# Fitting an antibody Fv to a PemK/MazF family toxin

The site on this target, a type II toxin-antitoxin PemK/MazF family toxin from Bacillaceae, posed a mixed chemical problem. Basic, acidic and hydrophobic side chains lay close together across strands, loops and helices, so an antibody had to cover nonpolar surface without leaving buried charges unpaired. All structures and binding effects described here were computed, and none was measured in a laboratory.

Target: MEKESQISNNDSQNEKELPFLPIGTIVNARLEFKHIETGESIQSRPRPVLVLRDYGDGAVKIATITSRIEKKHVQEYGHLLEKSEEYGLKKKSAVLCTRFNIGVLAKENLSEPYAHVPFTEMKKILEKAEALNKKEHGLQIRLVSELER

Starting Fv: VH: EVQLQESGPSLVKPSQTLSLTCSVTGDSVSSDDWSWIRKFPGNKLEYMGYIILNDFTSYHPSLKSRISITRDTSKNQYYLQLNSVTTEDTATYYCASDDGEVWGAGTTVTVSS VL: DIVLTQSPATLSVTPGDSVSLSCRASQSVSWVLHWYQQKSHESPRLLIKYLEMLVSGIPSRFSGSGSGTDFTLSINSVETEDFGMYFCQQDGIGPETFGGGTKLEIK

Computed backbone of the complex, before any changes:
Amino acid sequence: MEKESQISNNDSQNEKELPFLPIGTIVNARLEFKHIETGESIQSRPRPVLVLRDYGDGAVKIATITSRIEKKHVQEYGHLLEKSEEYGLKKKSAVLCTRFNIGVLAKENLSEPYAHVPFTEMKKILEKAEALNKKEHGLQIRLVSELER
Amino acid sequence: EVQLQESGPSLVKPSQTLSLTCSVTGDSVSSDDWSWIRKFPGNKLEYMGYIILNDFTSYHPSLKSRISITRDTSKNQYYLQLNSVTTEDTATYYCASDDGEVWGAGTTVTVSS
Amino acid sequence: DIVLTQSPATLSVTPGDSVSLSCRASQSVSWVLHWYQQKSHESPRLLIKYLEMLVSGIPSRFSGSGSGTDFTLSINSVETEDFGMYFCQQDGIGPETFGGGTKLEIK
Repeated sequence: MEKESQISNNDSQNEKELPFLPIGTIVNARLEFKHIETGESIQSRPRPVLVLRDYGDGAVKIATITSRIEKKHVQEYGHLLEKSEEYGLKKKSAVLCTRFNIGVLAKENLSEPYAHVPFTEMKKILEKAEALNKKEHGLQIRLVSELER
Repeated sequence: EVQLQESGPSLVKPSQTLSLTCSVTGDSVSSDDWSWIRKFPGNKLEYMGYIILNDFTSYHPSLKSRISITRDTSKNQYYLQLNSVTTEDTATYYCASDDGEVWGAGTTVTVSS
Repeated sequence: DIVLTQSPATLSVTPGDSVSLSCRASQSVSWVLHWYQQKSHESPRLLIKYLEMLVSGIPSRFSGSGSGTDFTLSINSVETEDFGMYFCQQDGIGPETFGGGTKLEIK
């Protein structure tokens, strides 16, 4: 596989560019949630997220990853990462595939990548997300009491 | 079943702003990601940009200085605004779900003096 | 921008033939490549997403394959309703881009 070369002279704006993050990349990020009773933003501890798309303009679409695999909604709406340890995850974890658990983050706020989920597993994740999206027609709202991750 | 319908002017003068509306039925505009695509004479397709969850937008770099995509959940619509148009913006404009599974019928916009 | 080069520009076939349409990317888009069909006076119709995932309602005679930079749409036993334009699209690297298209025509 040949390395792509970049011609920096034609990019006269030479600002420091963040690396491209392929779909399937795992990074850490702080997530923000809105408290439904007060409207205040609640910021998570840094936690693993799965890159679904690098938009190329400094924004990245992600899905959340949780180790709370005993929770009923994680068992129903998550894709269990059987190889979690190979992906640098300290605990057995799942990708949450519902729209509520998919968001967009600024790429500059992400950690360096540390793992990559291969296509064969990504296909299963995307298939589950599509199936759940059709079931979620009419929108589901997570309650504040279920924010523990 | 989700349906999309474009509306707006069919003729716009150079230097003016092109404004198009996409009306969404059968789904909430807030529950999915939505895009604008255009097809030039000669069958060339261009992905113009989209609006996704949390109203984050992403635009083709060549359009970034003059494009805006917004949505209004109360009307169940999303919008394209393209400033400072030229004859090179003559195209058929489509609204679509960002996953590409649902498309409007398209609306042809001619930019001429 | 990622350039997608489709070949051939036009492919003339008889119904019942099996065909392959090529899409080549200027750099790797991994497996994030999609295929659309567009008939005259219609909107594009998504056939295949993410390399090989057949969209619900699309006939199984359509299939996708390839990787990285070289992708193929295959139609096993072309039917009369299959004639029209075919476009590949990538969204693995922004901005999203379309190929120039292949026209599939009778004869």

Numbering is sequential along each chain and follows no antibody scheme. Antibody residues are marked heavy or light, and all others belong to the target. Each round mutated the parent, meaning the best design up to that point.

## Round 1: heavy D27Q and light W31S

Heavy Asp27 in CDR-H1 rested against target His137, while light Trp31 in CDR-L1 covered Ile23, Phe119, Met122 and Leu126. Predicted affinity fell sharply with the two mutations, and the parent was kept. The variant could not be placed reliably on the target. Serine was probably too small to cover the hydrophobic patch, although neither mutation was tested alone.

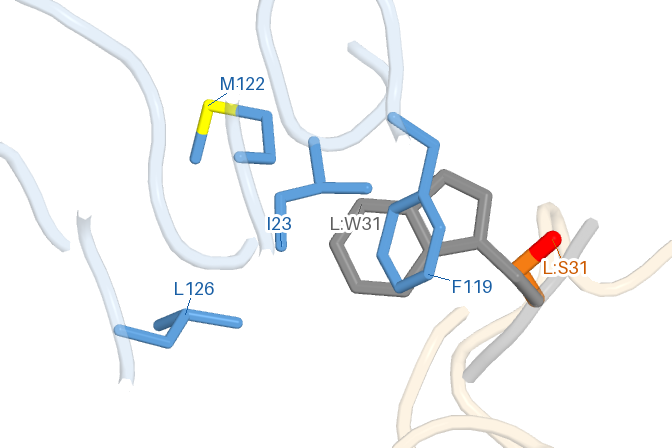
Light W31S beside target Ile23, Phe119, Met122 and Leu126, with the old side chain gray, the new one orange and target residues blue. Dashes in these pictures mark polar contacts in a single prediction; a bond that most other predictions lack is treated as absent in the text.

## Round 2: light G92V and light E96M

In CDR-L3, light Gly92 grazed target Phe20 and light Glu96 formed a salt bridge with Arg53. The pair lowered predicted affinity and was discarded. No dependable model of the complex emerged, but methionine cannot balance an arginine's charge, which may explain the loss.

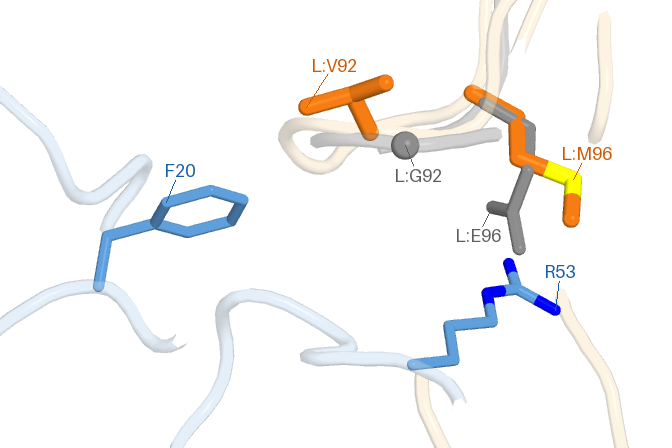
Light G92V and E96M with target Phe20 and Arg53.

## Round 3: heavy D27S and heavy L53Y

Heavy Asp27 lay against target His137, and heavy Leu53 in CDR-H2 only just reached Ile102. Predicted affinity fell steeply, so the starting design remained the parent. The variant's binding mode was uncertain. Removing the aspartate, as in round 1, or crowding the loop with tyrosine could have been responsible.

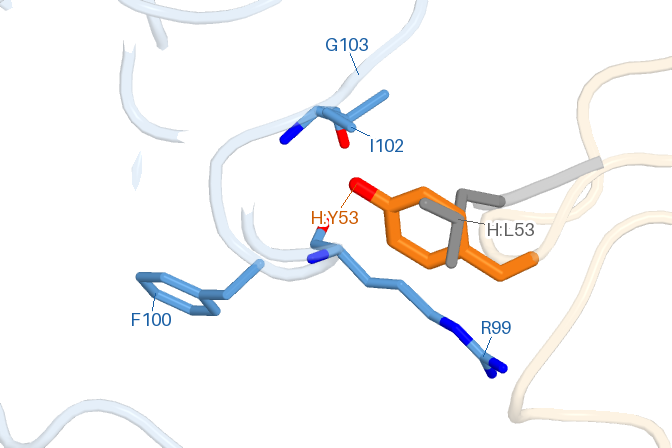
Heavy L53Y, overlaid on the parent's pose, with target Arg99, Phe100, Ile102 and Gly103.

## Round 4: light W31Y and light I93R

Light Trp31 covered target Ile23, Phe119, Met122 and Leu126, and light Ile93 in CDR-L3 touched Phe20. Predicted affinity rose, and this variant became the parent. Light Tyr31 kept the patch except for Leu126, and light Arg93 still met Phe20. A smaller aromatic ring apparently sufficed, but the contacts did not explain the gain.

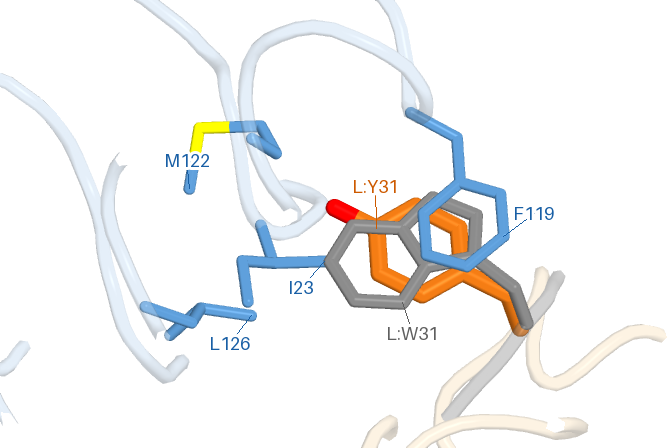
Light W31Y with target Ile23, Phe119, Met122 and Leu126.

## Round 5: heavy Y50M and light E52L

Heavy Tyr50 in CDR-H2 leaned on target Tyr55, while light Glu52 in CDR-L2 touched Phe119 and paired with Lys123. Predicted affinity hardly moved, and the parent stayed. Heavy Met50 contacted Arg53 and Tyr55, and light Leu52 lay against Phe119 and Lys123. Added packing may have offset the lost salt bridge.

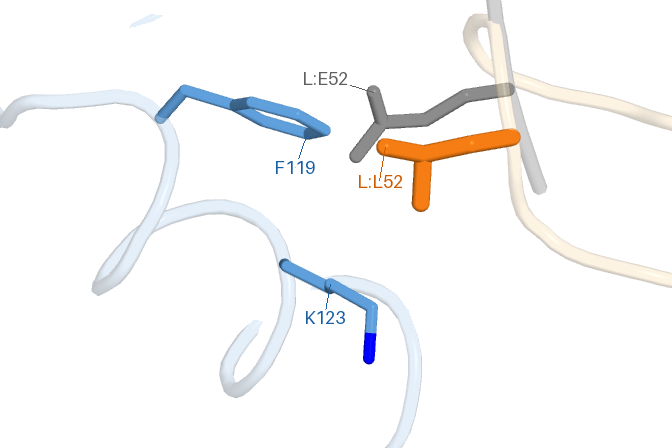
Light E52L with target Phe119 and Lys123.

## Round 6: heavy I52L and heavy D98E

Heavy Ile52 in CDR-H2 sat against target Tyr55 and Val104, and heavy Asp98 in CDR-H3 paired with Arg53. A large rise in predicted affinity made this variant the parent.

Heavy Leu52 kept the same partners. Heavy Glu98 bridged both Arg53 and Lys61, and it also packed against and hydrogen-bonded to Tyr55. The pose shifted: heavy Tyr50 gained a hydrogen bond to Arg53, heavy Leu53 reached Val104, and heavy Asn54 bonded to the Val104 backbone, while light Val32 left Ile23. Glutamate's extra methylene probably supplied useful reach, though the leucine may have contributed.

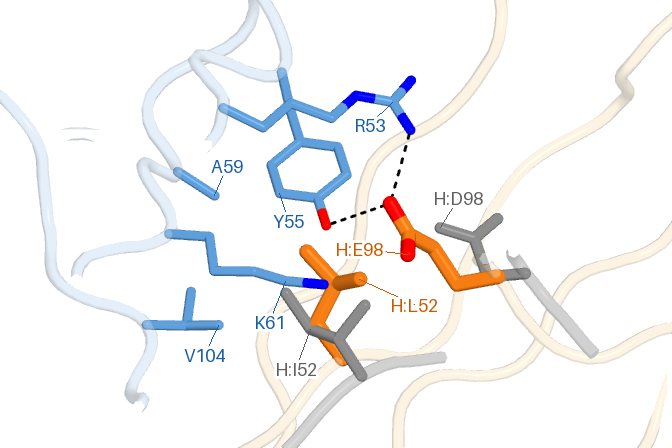
Heavy D98E and I52L with target Arg53, Tyr55, Ala59, Lys61 and Val104.

## Round 7: light S56Q and light D91Q

Light Ser56 in CDR-L2 brushed target Lys134, and light Asp91 in CDR-L3 formed a salt bridge with Arg53. With predicted affinity about level, neither mutation was kept. Light Gln56 packed against Lys134, and light Gln91 touched Arg53 without pairing charges. The other carboxylates around that arginine may have made this bridge dispensable.

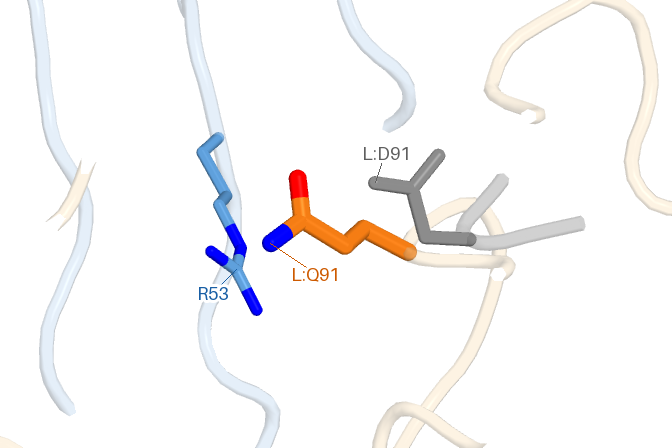
Light D91Q with target Arg53.

## Round 8: heavy D33E and light E96D

Heavy Asp33 in CDR-H1 paired with target Lys61, and light Glu96 with Arg53. Exchanging the acids left predicted affinity much the same, and the parent was retained. Both salt bridges survived, suggesting that their flexible basic partners accommodated either length.

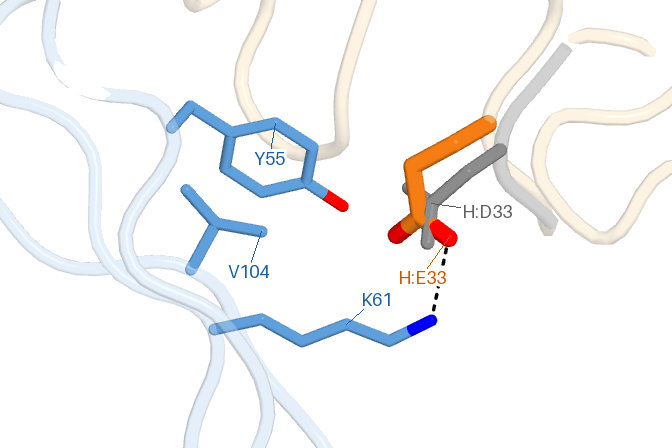
Heavy D33E with target Tyr55, Lys61 and Val104.

## Round 9: heavy S31T and heavy Y50F

The backbone of heavy Ser31 in CDR-H1 hydrogen-bonded to target Arg99. Heavy Tyr50 bonded to Arg53 and packed against it and Tyr55. Predicted affinity fell, and the variant was dropped. Heavy Thr31 scarcely reached Arg99, and heavy Phe50 kept only Tyr55. The salt bridges from heavy Asp27 to Arg99 and heavy Asp33 to Lys61 also disappeared. These polar losses likely outweighed some new light-chain packing.

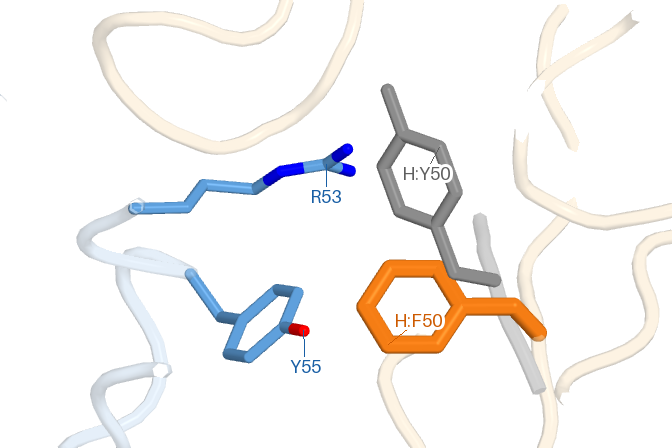
Heavy Y50F with target Arg53 and Tyr55.

## Round 10: heavy L52M and light Y31V

Heavy Leu52 contacted target Tyr55 and Val104, and light Tyr31 spanned Ile23 and Phe119. A large fall in predicted affinity left the parent in place. Heavy Met52 kept both partners, but light Val31 reached only Phe119. Among other rearrangements, heavy Asp27 lost its bridge to Arg99. As in round 1, removing the light-chain aromatic ring was a plausible but unisolated cause.

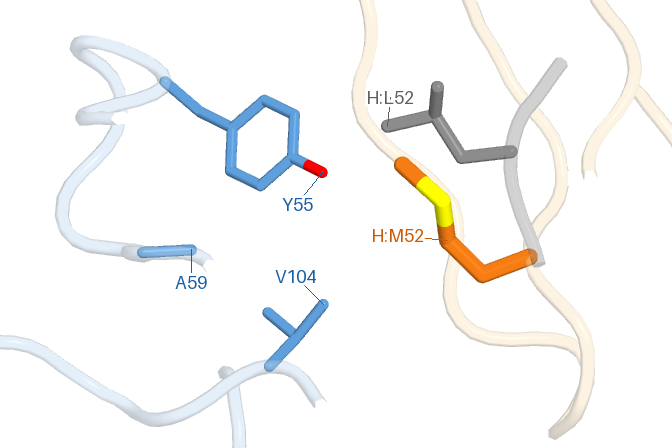
Heavy L52M with target Tyr55, Ala59 and Val104.

## Round 11: heavy D33N and light G92F

Heavy Asp33 paired with target Lys61, while light Gly92 made only glancing contact with Phe20. Together the mutations raised predicted affinity, and both were carried forward. Heavy Asn33 exchanged the salt bridge for a hydrogen bond to Tyr55, which heavy Tyr50 no longer touched. Light Phe92 covered Phe20 and Pro22. The added nonpolar burial probably helped, and heavy Glu98 remained to balance Lys61.

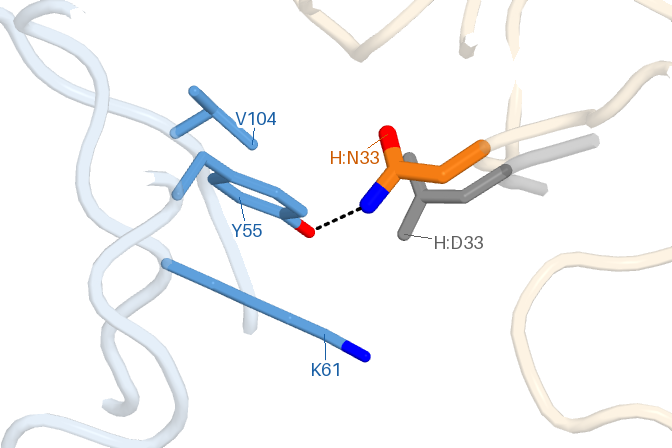
Heavy D33N with target Tyr55, Lys61 and Val104.

## Round 12: heavy L52Y and heavy F56Y

In CDR-H2, heavy Leu52 met target Tyr55 and Val104, and heavy Phe56 nestled against Ala59, Val104, Leu105 and Ala106. Predicted affinity fell, so the parent stood. Heavy Tyr52 added Ala59, but heavy Tyr56 had no stable contact, and heavy Leu53 and heavy Ser58 lost packing. The bulkier heavy Tyr52 may have displaced its neighbor, or the hydroxyl of heavy Tyr56 may have suited the nonpolar patch poorly.

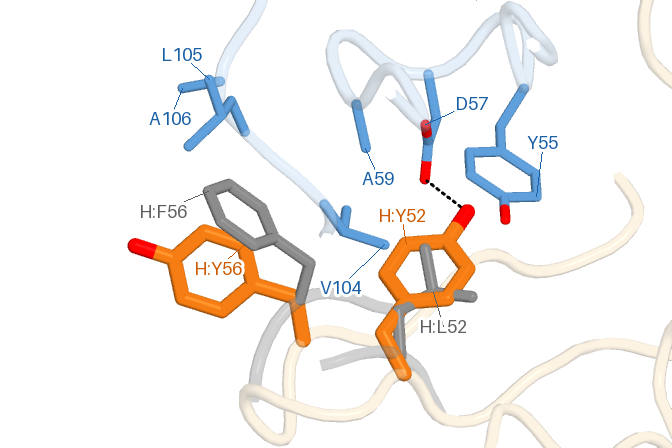
Heavy F56Y and L52Y with target Tyr55, Asp57, Ala59, Val104, Leu105 and Ala106.

## Round 13: heavy Y50F and light Y50P

Heavy Tyr50 hydrogen-bonded to target Arg53, and light Tyr50 in CDR-L2 lay across Ile23 and Leu126. This variant was set aside after a fall in predicted affinity. Heavy Phe50 touched Arg53 without the bond, and light Pro50 made no lasting contact, although light Leu51 gained packing on the nearby helix. Either loss could have mattered, and the missing heavy-chain hydroxyl echoed round 9.

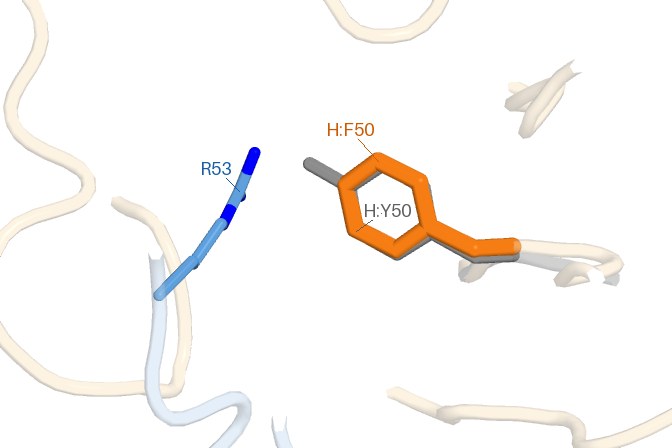
Heavy Y50F with target Arg53.

## Round 14: heavy Y59F and light G94E

Heavy Tyr59 in CDR-H2 bonded through its backbone to target Asp57, and light Gly94 in CDR-L3 skimmed Tyr55. Predicted affinity held steady, and the parent was unchanged. Heavy Phe59 kept the backbone bond, while light Glu94 sat near the like charge of Asp57. A new salt bridge from heavy Lys64 to Asp57 and a bond from heavy Ser58 to the Tyr55 backbone may have offset the repulsion.

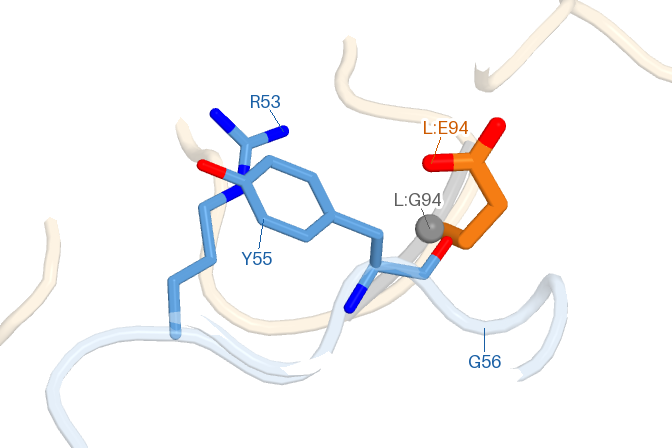
Light G94E with target Arg53, Tyr55 and Gly56.

## Round 15: heavy S58A and light R93I

Heavy Ser58 in CDR-H2 touched target Tyr55 and hydrogen-bonded to Asp57, while light Arg93 rested on Phe20. No clear change in predicted affinity followed, and the parent stayed. Heavy Ala58 kept only the packing, heavy Lys64 paired with Asp57, and light Ile93 still met Phe20. The tolerated reversion hinted that light W31Y had mattered more in round 4.

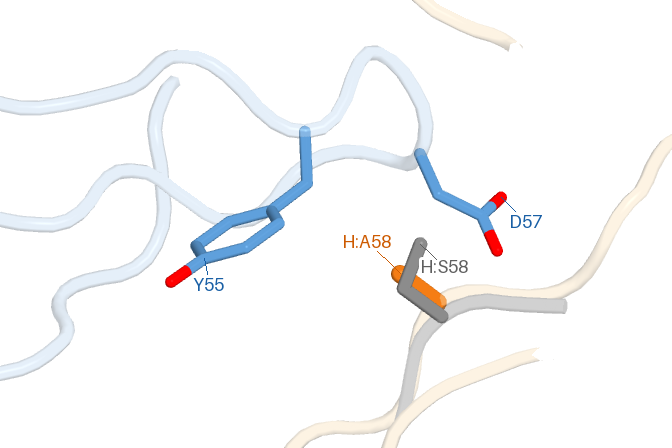
Heavy S58A with target Tyr55 and Asp57.

## Round 16: light D91E and light R93K

Light Asp91 paired with target Arg53, and light Arg93 lay against Phe20. Predicted affinity was essentially unchanged, so neither mutation was adopted. Light Glu91 and light Lys93 reproduced those contacts, probably because charge and general shape were conserved.

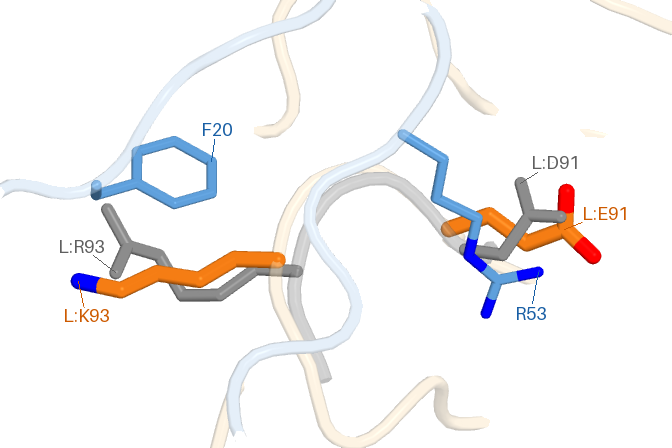
Light D91E and R93K with target Phe20 and Arg53.

## The resulting design

The round 11 variant was the best overall, with predicted affinity far above the start and a confidently modelled interface. It carried heavy D33N, I52L and D98E together with light W31Y, G92F and I93R.

Final Fv: VH: EVQLQESGPSLVKPSQTLSLTCSVTGDSVSSDNWSWIRKFPGNKLEYMGYILLNDFTSYHPSLKSRISITRDTSKNQYYLQLNSVTTEDTATYYCASEDGEVWGAGTTVTVSS VL: DIVLTQSPATLSVTPGDSVSLSCRASQSVSYVLHWYQQKSHESPRLLIKYLEMLVSGIPSRFSGSGSGTDFTLSINSVETEDFGMYFCQQDFRGPETFGGGTKLEIK

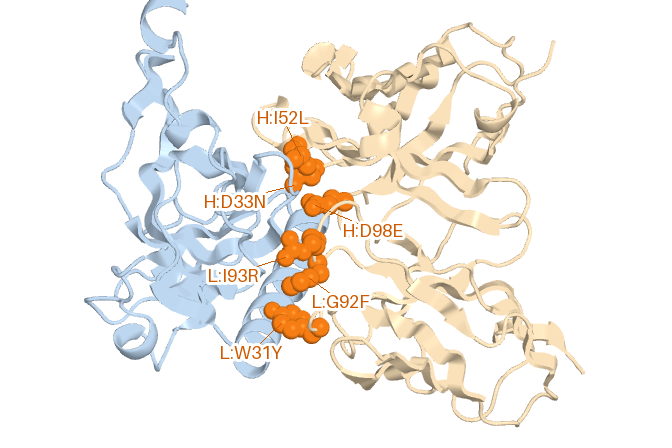
The whole final complex, with the target pale blue, the binder pale orange and side chains that differ from the start as orange spheres.

## What the predictions favored

At the polar center formed by target Arg53, Tyr55 and Lys61, the predictions favored a glutamate at heavy 98, long enough to reach all three. It was supported by the hydroxyl of heavy Tyr50 and an acid of either length at light 96. Heavy 33 and light 91 tolerated neutral amides.

Around that center, they favored nonpolar cover: heavy Leu52 and heavy Phe56 near target Val104, light Tyr31 and light Tyr50 over Ile23, Phe119 and Leu126, and light Phe92 on Phe20 and Pro22. Light 93 accepted arginine, lysine or isoleucine.

The predictions argued against small side chains at light 31, proline at light 50, phenylalanine at heavy 50, new tyrosines at heavy 52, 53 or 56, and removing the acid at heavy 27 or light 96. Because every round changed two residues, each of these preferences remained an inference.